# Designing a minibinder against ZapA

The target is cell division protein ZapA from Eubacteriales.

Target sequence: MPILMPDVFLTNKEIAMENQTKVLIGGQVYTLNGNESEEYMQRVALYLNKKMDELKSGADLKRMNSKMQSILLAINIVDDLFKERKNVEEEKKRVLALTNENKRLHREIEKTKQELEEYLKVLNAE

Starting binder: SANITVEGGDPIALLLGLVQIVAKAIDEMTDETERAIRRLLKQNDISDEETDMIVDMFRRIAEQ

Predicted structure:
């Protein structure tokens, strides 16, 4: 969807709608606004409910007001995001290392084939 | 990443706002990012002392 200039946006107000999806978060209904599909919005809500359930077992969360609970939850989500990013980077390094080893082994196989062919040529000339 | 806003829920809107701000700064924690976090926390009546602690937590996470 193209981004419209302010004047064009005003002229096309009926077109500039974001998707609105009603979701259940923490037992309450919220309307999520965004440019993503309903299926994506439901997955966001599912993830949030999962994280809230994981944190509800902590006694510290229950002693906090709802704003501090949201802040603690945000910190945990961002920490999970950075940990997952680290895991992805580690996997990328592993894939690169395996790719390089595969290339090295292929070069070694070709070198061995060439040495064998040269050896066989010497034997046949004799 | 989508920009998602929440209608009618201050605690969930705070949650989503913080995550979106810090996720955008995943490689570049800037003064603008910190100011956005501080502004959001002030709008939600979080004390300056608590805000300093929270910003420090996000900064440490982002600088790993």
């Amino acid at each position: 969807m193209p981004i419209l200039m302010p004047d064009v946006f005003l002229t096309n107000k009926e077109i500039a709608m974001e998707n609105q999806t009603k979701v259940l978060i923490g037992g309450q209904v919220y309307t999520l606004n965004g440019n993503e599909s309903e299926e994506y919005m439901q997955r966001v809500a599912l993830y949030l409910n999962k994280k809230m359930d994981e944190l509800k077992s902590g006694a510290d969360l229950k002693r906090m007001n709802s704003k501090m609970q949201s802040i603690l939850l945000a910190i945990n989500i961002v920490d999970d995001l950075f940990k997952e990013r680290k895991n992805v980077e580690e996997e990328k390094k592993r894939v690169l290392a395996l790719t390089n080893e595969n290339k090295r082994l292929h070069r070694e196989i070709e070198k061995t084939k060439q040495e064998l062919e040269e050896y066989l040529k010497v034997l046949n000339a004799e | 990443s989508a920009n998602i806003t929440v209608e009618g829920g201050d605690p969930i809107a705070l949650l989503l706002g913080l995550v979106q701000i810090v996720a955008k700064a995943i490689d570049e924690m800037t003064d603008e990012t910190e100011r956005a976090i501080r502004r959001l926390l002030k709008q939600n009546d979080i004390s300056d002392e608590e805000t300093d602690m929270i910003v420090d937590m996000f900064r440490r996470i982002a600088e790993q």

All structures and binding effects here are model predictions, not experimental results.

## 1. G9->S

What happens when the binder's loop glycine G9 becomes serine?

Predicted binding is improved, and this variant becomes the working design, the basis for the next mutation. Neither residue makes steady contact with the target, but binder A23 gains a backbone hydrogen bond to target R85. Serine is less flexible than glycine and may steady the loop.

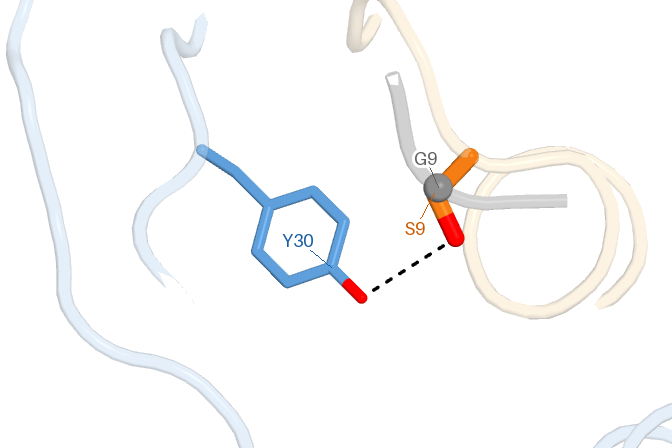
G9->S near target Y30, with the old side chain gray, the new one orange and target residues blue. Only one of the repeated predictions is pictured each time, with dashes for its possible hydrogen bonds; the description keeps to bonds found in a majority of the models.

## 2. E7->M

How does methionine fare in place of E7 on the binder's strand?

The mutation is predicted to weaken binding and is dropped. Both residues only graze target N33, so methionine gives up a charge without finding a hydrophobic partner. At target R85, a salt bridge from binder D27 replaces the A23 hydrogen bond.

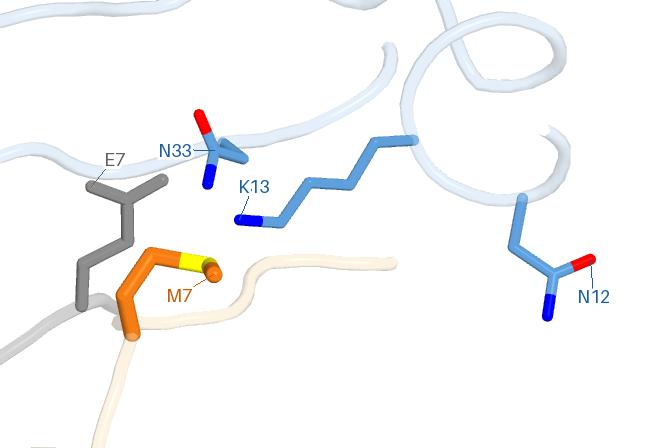
E7->M with target N12, K13 and N33.

## 3. N3->T

What does threonine do at N3, in the binder's opening loop?

This variant underperforms in silico and is set aside. Either side chain just brushes target N33 and G34. Binder A23 loses its bond to target R85, but the local contacts offer no explanation.

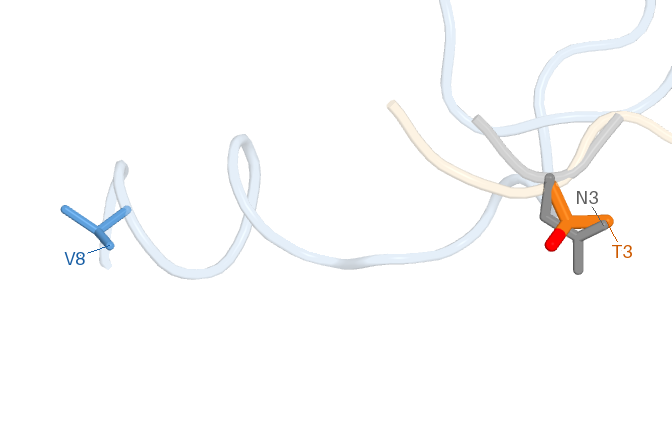
N3->T with target V8.

## 4. P11->A

What follows from replacing P11, in the binder's first helix, with alanine?

Predicted binding is essentially unchanged, so proline stays. Alanine keeps the packing against target S66 and the backbone hydrogen bond to S70. Binder E7 gains packing and a backbone bond with target T31, plus a hydrogen bond to N33, while binder A23 lets go of target R85. These changes may offset each other.

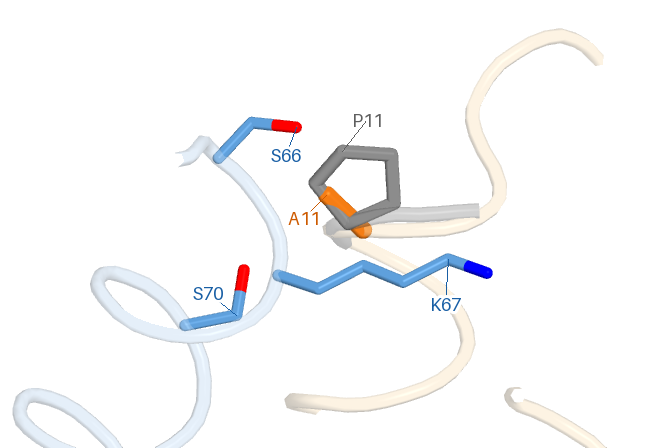
P11->A with target S66, K67 and S70.

## 5. N44->S

How does shortening N44 to serine affect the binder's second helix?

Predicted binding is reduced, and asparagine is retained. The backbone hydrogen bond to target K67 survives, but serine no longer packs against that lysine. Binder I46 picks up contact with it, apparently without making up the loss.

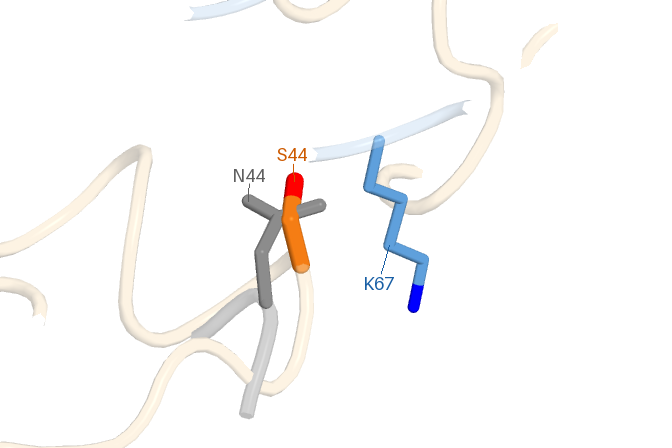
N44->S with target K67.

## 6. F58->Y

What is the effect of adding a hydroxyl to F58, in the binder's third helix?

The mutation is predicted to diminish binding sharply and is discarded. Phenylalanine lies against target A74, I75 and V78, whereas tyrosine loses A74. This nonpolar patch probably offers the hydroxyl neither room nor a hydrogen-bonding partner.

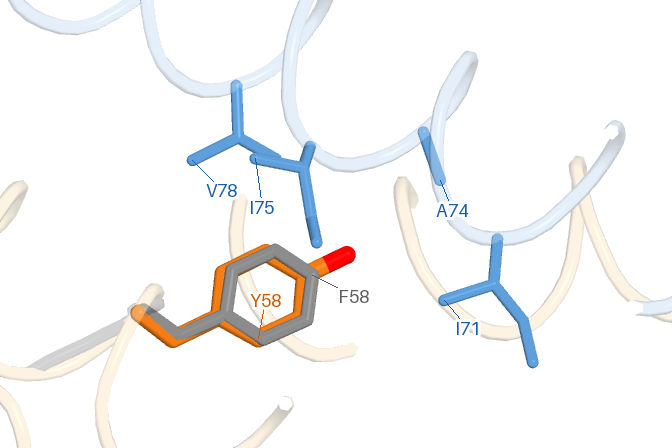
F58->Y with target I71, A74, I75 and V78.

## 7. A62->R

How does arginine fare at A62, near the end of the binder's third helix?

It is far inferior by the score, so alanine stays. Alanine packs against target F82, but arginine hardly reaches the ring, and binder V22 loses contact with it too. A long, charged side chain seems poorly suited to this hydrophobic spot.

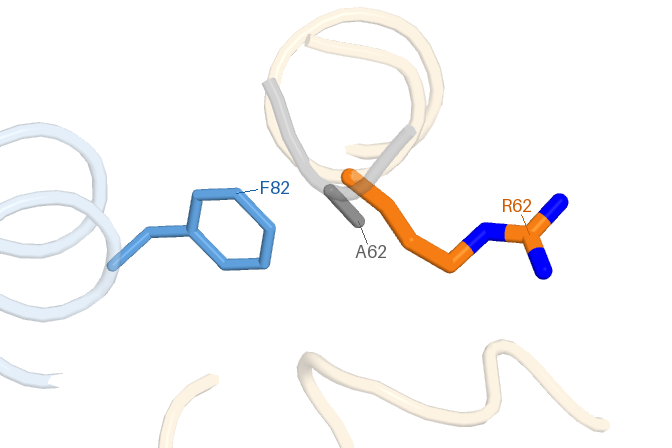
A62->R with target F82.

## 8. I4->V

What happens when the binder's loop residue I4 is trimmed to valine?

Predicted binding is reduced, and the mutation is not kept. Isoleucine reaches target L32, M41 and V44, while valine holds only L32. The pose shifts, and binder T5 loses its backbone hydrogen bond with target N33. Isoleucine's extra carbon may help anchor the neighboring strand.

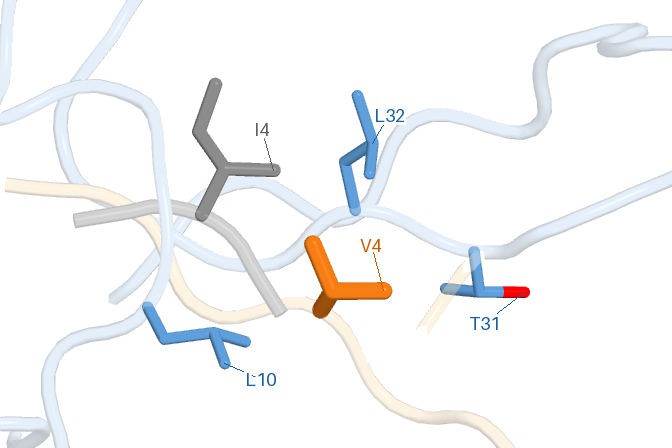
I4->V with target L10, T31 and L32, the old binder laid onto the new pose.

## 9. I61->M

What does methionine do in place of I61, in the binder's third helix?

The variant underperforms in silico and is dropped. Methionine adds target I75 to the existing contacts with V78, D79 and F82. However, the pose shifts, separating binder F58 from target A74 and binder V22 from target F82. Despite new contacts elsewhere, the longer, more flexible chain may disturb its neighbors' fit.

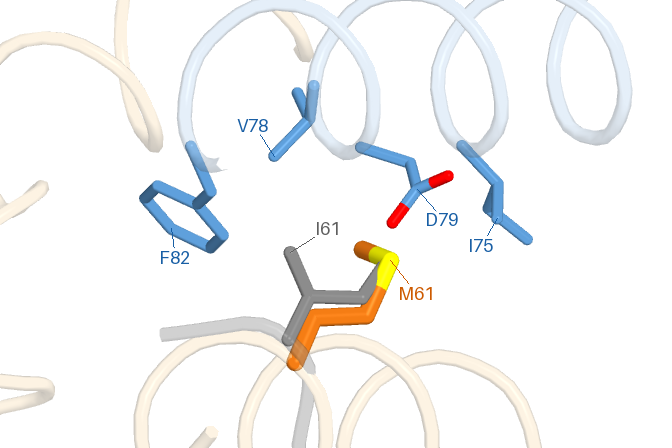
I61->M with target I75, V78, D79 and F82.

## 10. V22->F

How does enlarging V22 to phenylalanine affect the binder's first helix?

It is predicted to weaken binding, so valine remains. Both residues pack against target V78 and F82. The ring finds no new partner and may crowd the site, though the contacts alone do not show why it does worse.

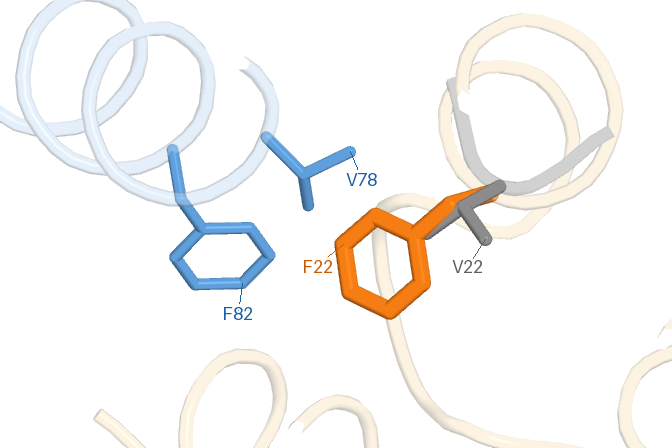
V22->F with target V78 and F82.

## 11. L15->F

What comes of placing phenylalanine at L15, in the binder's first helix?

Predicted binding is greatly reduced, and leucine stays. Leucine nestles against target L73 and A74. The variant cannot be placed on the target reliably, so its contacts are unknown. A rigid ring may be too bulky here.

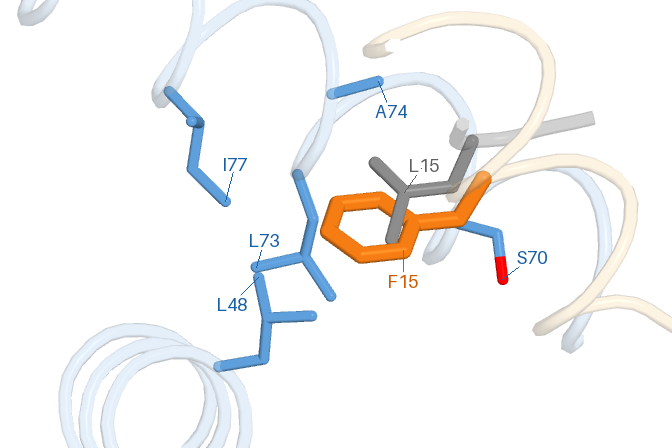
L15->F with target L48, S70, L73, A74 and I77.

## 12. A2->L

How does leucine fare at A2, in the binder's opening loop?

This variant is inferior by the score and is set aside. Alanine packs against target E36 and Y40, while leucine merely skims Y40. The larger side chain may keep the loop from lying close.

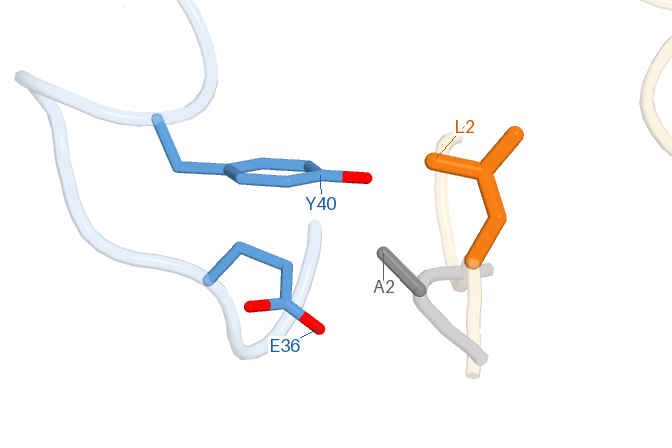
A2->L with target E36 and Y40.

## 13. L40->A

What happens when L40, in the binder's second helix, shrinks to alanine?

The mutation is predicted to diminish binding and is not carried forward. Neither residue touches the target consistently. Elsewhere, binder L15 gains target S70 and binder A23 loses target R85. Leucine might support the binder's own fold, but the contacts leave this open.

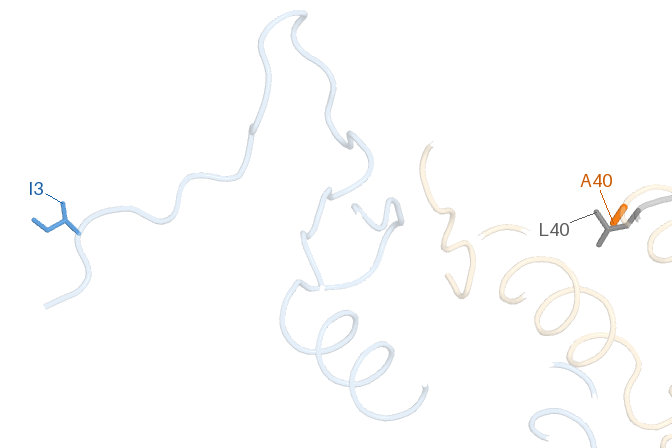
L40->A with target I3.

## 14. A62->V

What does valine do at the binder's A62?

It is predicted to boost binding and joins S9 in the working design. Like alanine, valine packs against target F82, although binder V22 loses its contact with that ring. Taken with the arginine result, this suggests the site suits a compact nonpolar group, with valine covering the ring better than alanine.

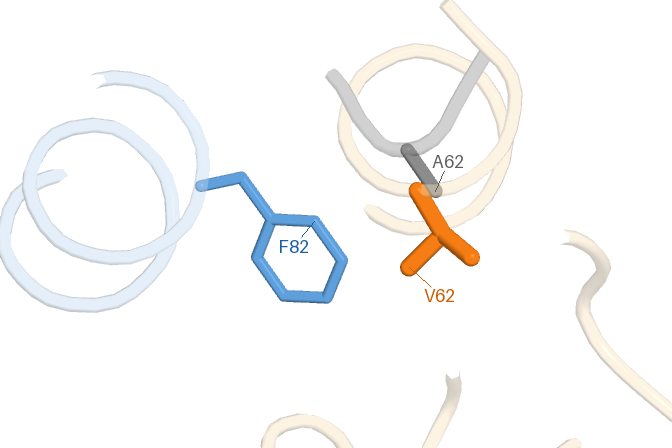
A62->V with target F82.

## 15. N3->T

How does threonine fare at the binder's N3 now that V62 is present?

Predicted binding is about the same, so asparagine stays. Both residues make only glancing contact with target N33, G34 and N35. Threonine offers no advantage in either background, consistent with a peripheral position.

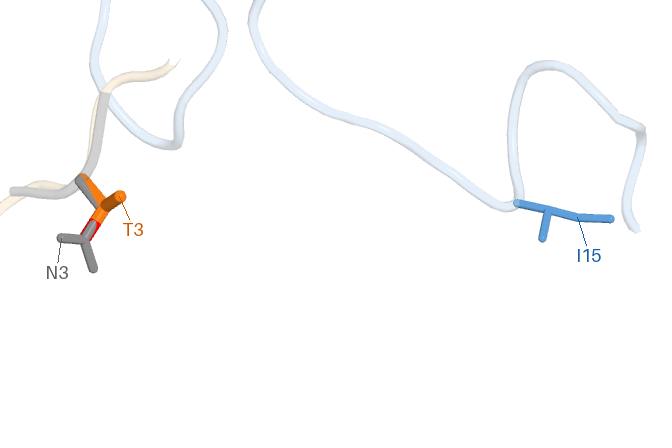
N3->T with target I15.

## 16. P11->A

What does alanine do at the binder's P11 with V62 in place?

This variant outperforms the working design in silico and replaces it. The contacts with target S66 and S70 persist. Binder E7 again gains packing on target T31 and a hydrogen bond to N33, and binder L15 reaches target S70, while binder D45 loses a salt bridge to target K67.

Removing proline's ring may let the nearby strand settle. The same mutation was neutral earlier, when the bond from binder A23 to target R85 was lost, so its value appears to depend on context.

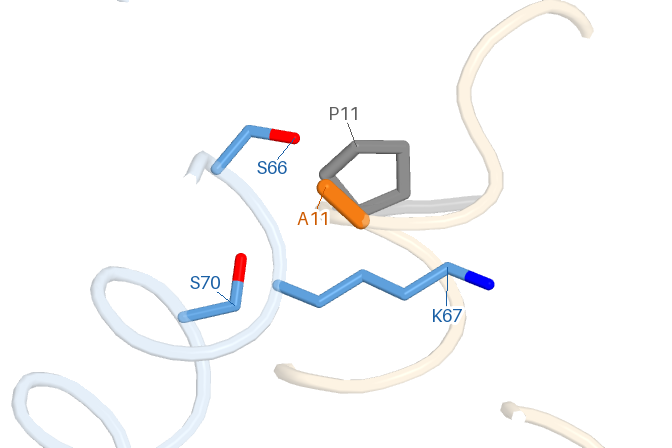
P11->A with target S66, K67 and S70.

## The resulting design

The best design overall carries G9->S, A62->V and P11->A. Its predicted binding is greatly improved over the start, and its interface is modelled with confidence.

Final binder: SANITVEGSDAIALLLGLVQIVAKAIDEMTDETERAIRRLLKQNDISDEETDMIVDMFRRIVEQ

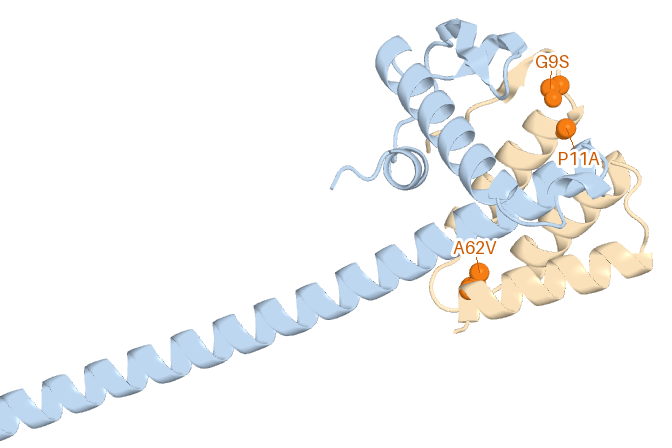
The final complex, with the target pale blue, the binder pale orange and side chains that differ from the start as orange spheres.

## What this target wants

The predictions favor closely fitted nonpolar side chains along the target helix from I71 to F82. Binder L15, V22, F58, I61 and V62 carry this surface, alongside the untested L14, L18 and V19. The preferred residues are leucine at 15, phenylalanine at 58, isoleucine at 61 and compact valines at 22 and 62. Binder N44 adds packing against target K67.

A second anchor pairs the binder's strand, T5 to E7, with target T31 and N33. Around it, the predictions favor small alanines at binder positions 2 and 11 (the latter with V62 present), isoleucine at 4, glutamate at 7 and serine at 9, which rests against target Y30 in the final model.

The largest predicted penalties come from an aromatic ring at binder position 15, a hydroxyl at 58 and a long, charged chain at 62. Trimming binder I4, N44 or L40 is also disfavored, even though L40 makes no steady contact with the target.